# Designing a minibinder for a DUF3768 protein

A methionine sits between two leucines on a β-strand of our target, a DUF3768 domain-containing protein from a Hyphomicrobiales bacterium. That strand, a nearby helical surface and a few loops form the site for a 64-residue minibinder.

Target sequence: MEQLNYKIAQLNDECRQSGGRIGRLMLTEGFKVTFPIVDIAEINELVATYNDFNEENDPHSEHDMGFFDYQNYKIIWRIDYYDIDLNYRSEDPSNSQITTRVLTIMLASNY

Starting binder: MPPRFRLTPRIERRIEETERELRSEGLDVTMILFLFPDDDSVEVIFIYETPDGRRPYTVRFYRD

A model of the two together, with the target as the first chain:
Amino acid sequence: MEQLNYKIAQLNDECRQSGGRIGRLMLTEGFKVTFPIVDIAEINELVATYNDFNEENDPHSEHDMGFFDYQNYKIIWRIDYYDIDLNYRSEDPSNSQITTRVLTIMLASNY
Amino acid sequence: MPPRFRLTPRIERRIEETERELRSEGLDVTMILFLFPDDDSVEVIFIYETPDGRRPYTVRFYRD
């Protein structure tokens, strides 16, 4: 029970900390047009170091989404689980051999 | 958003080739970002580090 959620959280943390090298790191159009590249890179580093998980915002302890303030914006990040070909949802998010993680960064106003 | 982020094998190979080319030129690629501006293309931003700060290299690939 807790061991499965721990594995998923571990894989999610590794994805989030990889800078786009594990899975896919995606930006929404609204996010991309809002910030110059220096801010986009800084925001990605803040996503990588994010650790504000609790029972209210992460009730299953998966570490699969979060939000924080940056300047006058609220940023949301989220990991979704797909199969290797990105056609369907993953059948087992704890199995990295069959799962592609997609980390999306967006503005809360676009959510 | 799910339909827009799908990539073809040809585009995947081109992304890998692009990163290798940047690294072969000595660029320290630290982030690879994806943007889907429409249903027919993907924009890939390779961020690399220099002594003067982070720089982007941006390529847009189109589906055939």
């Amino acid at each position: 029970m807790e061991q499965l959620n721990y594995k998923i959280a571990q894989l999610n943390d590794e994805c989030r900390q990889s800078g786009g090298r594990i899975g896919r790191l995606m930006l929404t159009e609204g996010f991309k047009v809002t910030f110059p590249i220096v801010d986009i890179a800084e925001i990605n580093e803040l996503v990588a170091t994010y650790n504000d998980f609790n029972e209210e915002n992460d009730p299953h302890s998966e570490h699969d989404m979060g939000f924080f303030d940056y300047q006058n914006y609220k940023i949301i990040w989220r990991i979704d689980y797909y199969d290797i070909d990105l056609n369907y949802r993953s059948e087992d998010p704890s199995n990295s051999q069959i799962t592609t993680r997609v980390l999306t960064i967006m503005l809360a106003s676009n959510y | 958003m799910p339909p827009r982020f799908r990539l073809t094998p040809r585009i995947e190979r081109r992304i890998e080739e692009t990163e290798r080319e940047l690294r072969s030129e000595g660029l320290d690629v630290t982030m690879i970002l994806f943007l889907f501006p429409d249903d027919d293309s993907v924009e890939v931003i390779f961020i690399y580090e220099t002594p003067d700060g982070r720089r982007p290299y941006t390529v847009r690939f189109y589906r055939d």

Nothing here is measured in a lab: the structures are computed, and each effect is judged from the predicted interface.

At the start, the binder's first strand pairs through F34 with the backbone of target L25 and L27. Its helix forms salt bridges to target R21 and R24, and its third strand reaches target E45 through R54. Each mutant is built on and compared with the best design so far, the baseline. Substitutions always refer to the binder.

## R6→K

Computed binding goes up with R6→K, which becomes the baseline. In the N-terminal loop, arginine rests against target N87, whereas lysine only grazes target R24, I84 and D85. Binder R4 gains a hydrogen bond to N87, so the benefit may be indirect. In this baseline's model, binder F34 lies beside target G19 to R21.

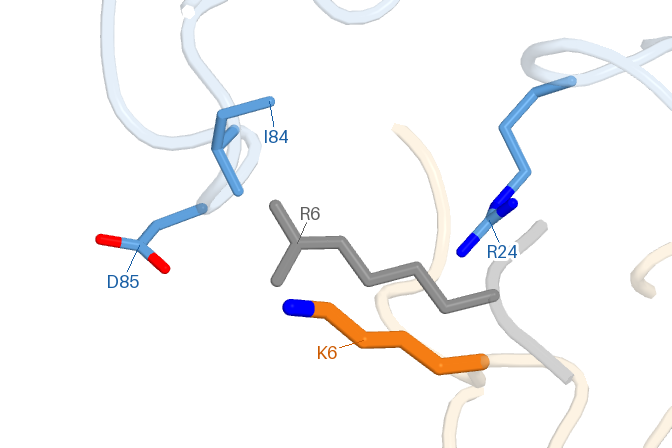
R6→K near target R24, I84 and D85, with the old side chain gray, the new one orange and target residues blue. In every panel, a dashed line is a polar contact in that particular model; only those that persist from model to model count as bonds in the text.

## P3→Q/F5→D

The P3→Q/F5→D mutant is expected to be a weaker binder. Position 3 loses its contact with target M26, and position 5 trades a backbone hydrogen bond to target R24 for contact with M26. Polar side chains may suit this greasy spot poorly, though the two effects cannot be separated.

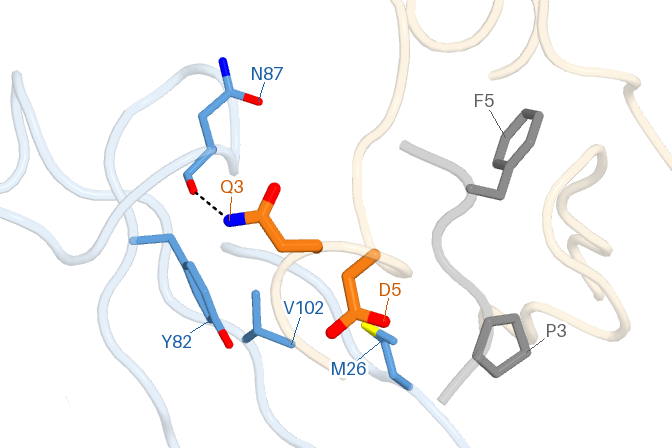
P3→Q/F5→D with target M26, Y82, N87 and V102.

## F5→Y

F5→Y leaves computed binding about level. Tyrosine settles against target M26 and Y82, but the backbone bond to target R24 disappears, as does binder R4's bond to target N87. Gains and losses may cancel.

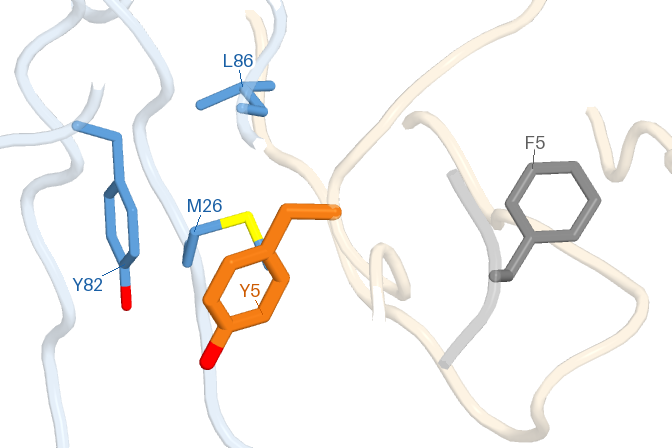
F5→Y with target M26, Y82 and L86.

## P3→D/L35→R/R54→K

P3→D/L35→R/R54→K is predicted to destabilize the complex severely. No reliable binding mode emerges, so only the old contacts offer clues. P3 and L35 cover hydrophobic target residues (M26, and L25 and L27, respectively), where charges could be costly. Lysine keeps R54's charge but may not reproduce its salt bridges to target E42 and E45.

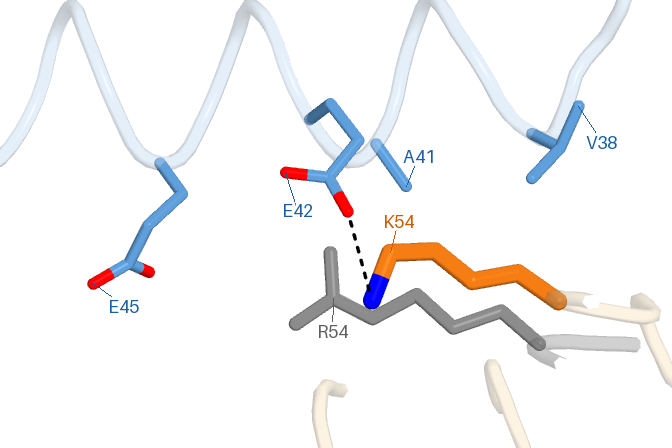
R54→K with target V38, A41, E42 and E45.

## L7→F

With L7→F, predicted binding hardly moves. This loop leucine has no lasting target contact in the baseline, while phenylalanine reaches target R24 and L86. Elsewhere, binder R4 and R54 lose their links to target N87 and E42, perhaps offsetting the gain.

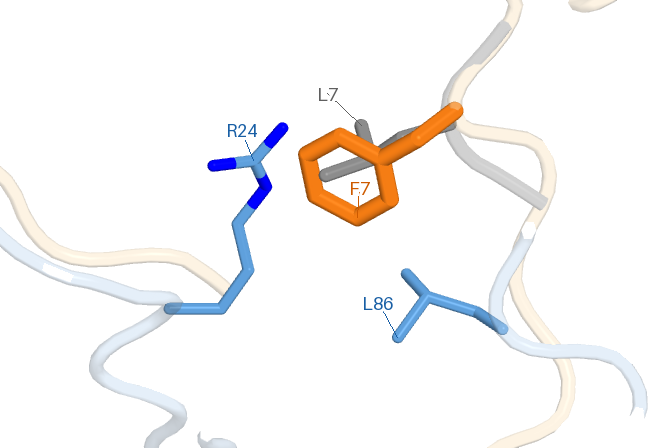
L7→F with target R24 and L86.

## F34→D

Computed binding holds steady with F34→D. Phenylalanine lies against target G20 and R21 and makes a backbone bond to G19. Aspartate instead forms a salt bridge with R21, apparently an even trade.

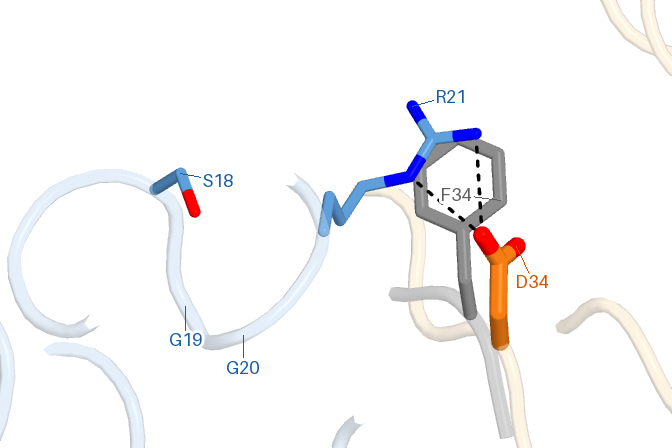
F34→D with target S18, G19, G20 and R21.

## L7→Y/L33→A/L35→Q

L7→Y/L33→A/L35→Q is expected to bind about as well as the baseline, although the binder shifts. Y7 hydrogen-bonds to target R24 and touches L86. Position 33 moves from target N44 onto L25 and L27, the pair that position 35 leaves to hydrogen-bond with target E29. Glutamine may be tolerated because alanine takes over the hydrophobic patch.

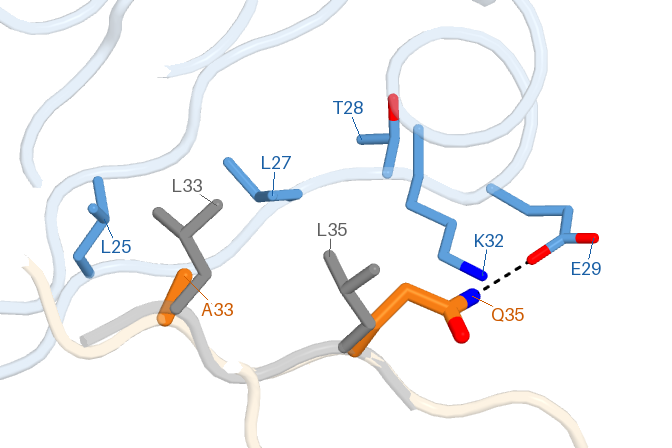
L33→A/L35→Q with target L25, L27, T28, E29 and K32.

## L7→T

L7→T makes no real difference to computed binding. Threonine only brushes target R24, and binder K6 replaces R4 as the hydrogen-bond partner of target N87. Position 7 seems to accept quite different side chains.

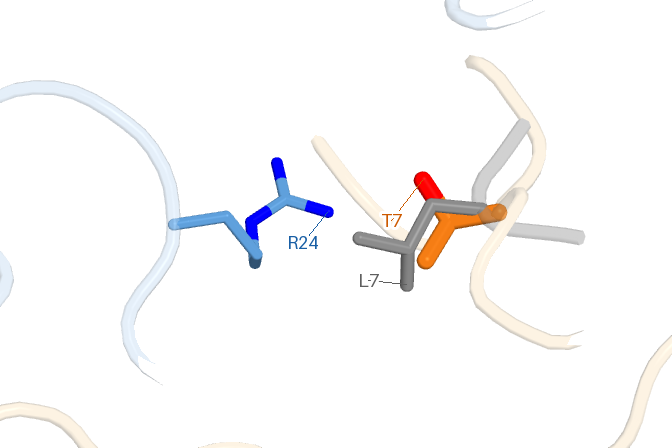
L7→T beside target R24.

## M1→A

The prediction for M1→A is essentially unchanged. Alanine gives up methionine's contacts with target Y82 and N87, but binder F5 and K6, respectively, pick them up. The loop appears able to compensate, and the baseline still carries only R6→K.

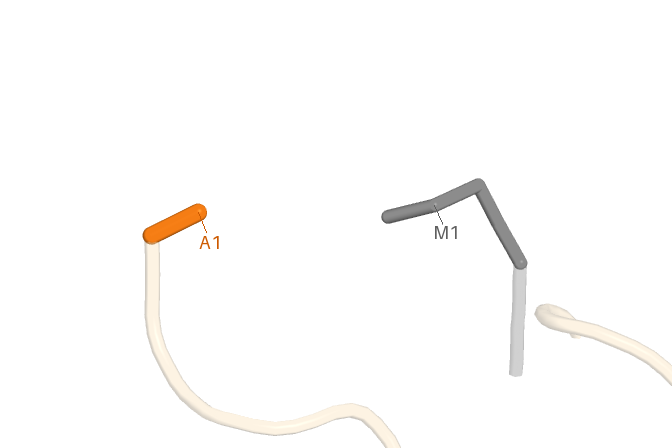
M1→A, with no target residue close enough to draw.

## F36→Y

F36→Y is predicted to stabilize the complex and joins the baseline. Just past the first strand, the ring still rests on target R24, and its new hydroxyl bonds to the backbone of target G20. Binder E12 also gains a salt bridge to target R21. Adding a polar anchor while keeping the ring plausibly explains the gain.

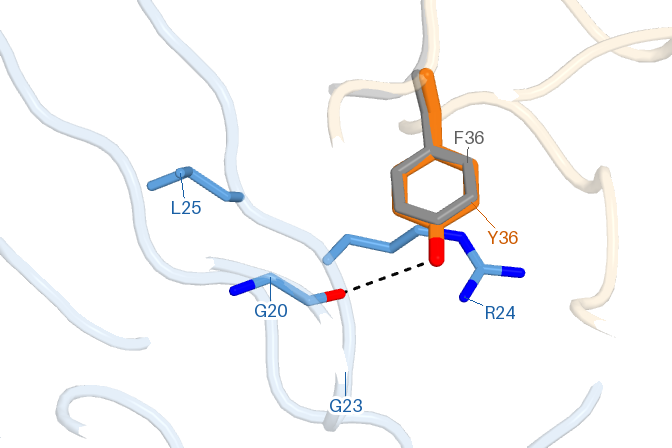
F36→Y with target G20, G23, R24 and L25.

## M1→Q/I32→V/F34→Y

Computed binding rises with M1→Q/I32→V/F34→Y, and all three substitutions carry forward. Q1 loses methionine's contact with target Y82 and only skims L86 and N87. Position 32 stays at the fringe of target S18 and G19, and Y34 keeps phenylalanine's contacts with G19 to R21. These contacts do not explain the improvement.

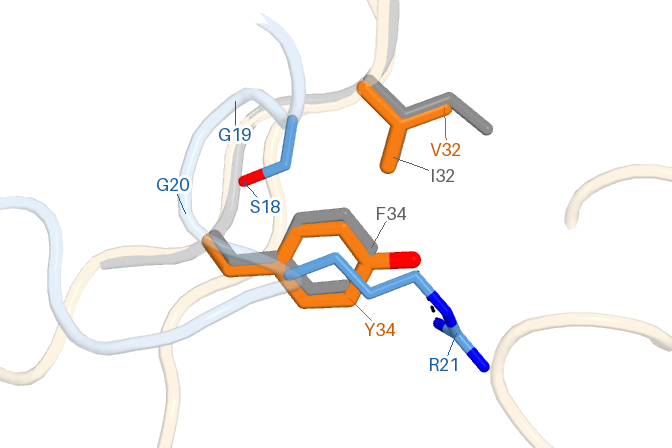
I32→V/F34→Y with target S18, G19, G20 and R21.

## E16→D/Y34→F/R54→Y

E16→D/Y34→F/R54→Y is expected to be a much weaker binder. In the helix, D16 gains a salt bridge to target R21, and position 34 keeps its contacts. Y54 leans on target V38 but abandons arginine's salt bridges to E42 and E45. That lost charge pairing is a likely cause, though it is not tested alone.

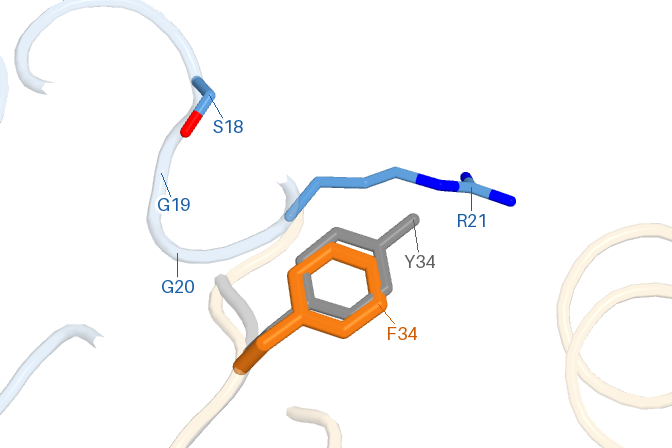
Y34→F with target S18, G19, G20 and R21.

## L35→W/R54→A/P56→I

Computed binding falls sharply with L35→W/R54→A/P56→I, and the binder cannot be placed reliably. Tryptophan may crowd target L25 and L27, alanine cannot pair with the target's glutamates, and isoleucine alters the contact point for target I37. Any of these could contribute.

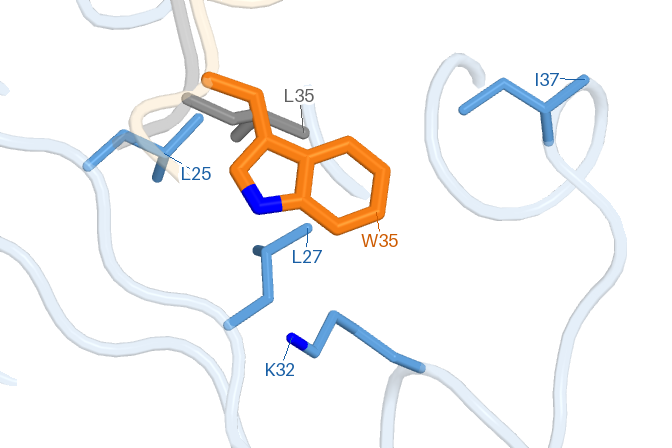
L35→W with target L25, L27, K32 and I37.

## V32→Y/L35→M

V32→Y/L35→M is predicted to destabilize the complex greatly. Yet M35 covers target L25 and L27 as leucine does, and Y32, like valine, makes only glancing contact with target G19. The contacts offer no clear reason for so large a drop.

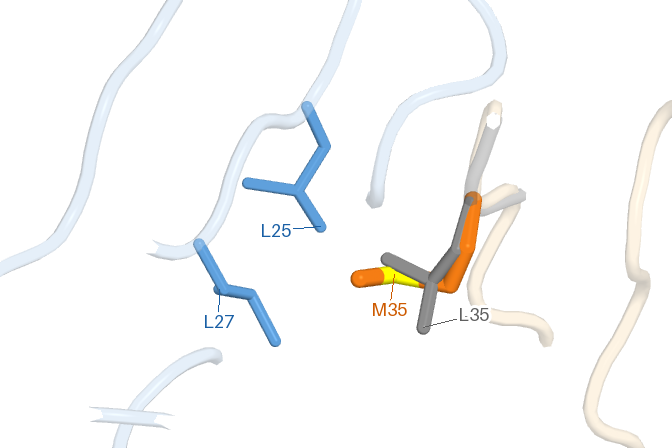
L35→M with target L25 and L27.

## Y36→F

Y36→F sends computed binding down. The binder shifts, the ring moves from target R24 to M26, and binder P2 loses target Y82, L86 and V102. This reversal again favors the hydroxyl, although its bond to target G20 is not evident in the current baseline.

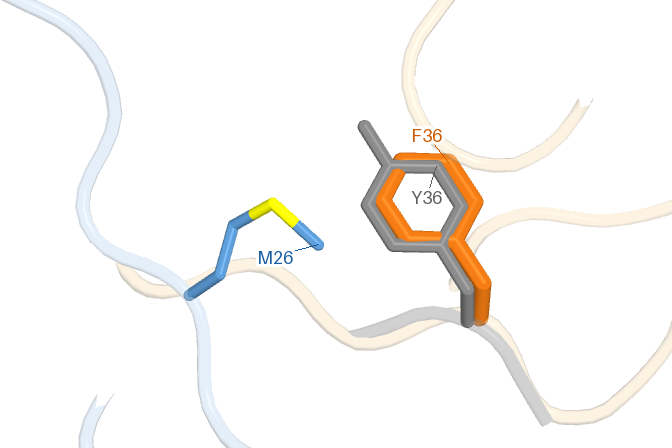
Y36→F beside target M26.

## P3→F/L33→A

P3→F/L33→A is expected to be a far stronger binder and becomes the baseline. Proline touches target M26 and makes a backbone bond to R24, whereas phenylalanine nestles among target M26, Y82, L86 and V102. As the binder shifts, position 33 leaves target G19 and N44 for L25 and L27. Binder E12 and E19 regain their starting salt bridges.

An aromatic ring suits that hydrophobic cluster, and alanine may let the strands sit closer. Neither is tested alone, so they share the credit.

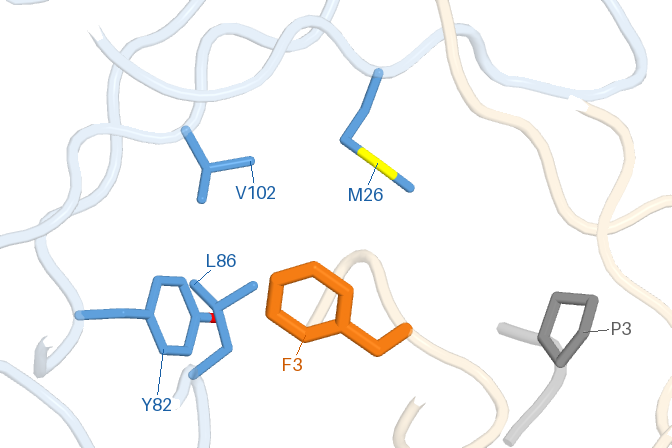
P3→F with target M26, Y82, L86 and V102.

## The resulting design

The best design carries M1→Q/P3→F/R6→K/I32→V/L33→A/F34→Y/F36→Y. Its modelled interface is confident, and its computed binding is far above that of the start.

Final binder: QPFRFKLTPRIERRIEETERELRSEGLDVTMVAYLYPDDDSVEVIFIYETPDGRRPYTVRFYRD

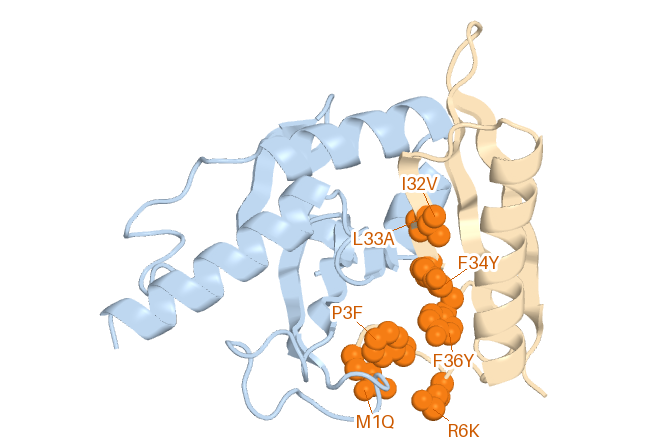
The final complex, with the target pale blue, the binder pale orange and side chains that differ from the start as orange spheres.

## What this target wants

The predictions favor an aromatic residue at binder position 3 against target M26, Y82, L86 and V102, together with a small alanine at 33 over L25 and L27. Beside them, Y34 pairs with the target strand's backbone and L35 covers L27. Tyrosine is preferred to phenylalanine at 36, and lysine to arginine at 6, where it ends up bonding to target D85 and N87.

Around that core, the models favor complementary charges: binder E12 and E19 for target R24 and R21, and binder R54 for target E45. Positions 1 and 7 look permissive.

The predictions argue against polar or charged residues at 3, against replacing R54, and against arginine, tryptophan or methionine at 35. Each of those warnings comes from mutants with several substitutions, so the individual blame remains uncertain.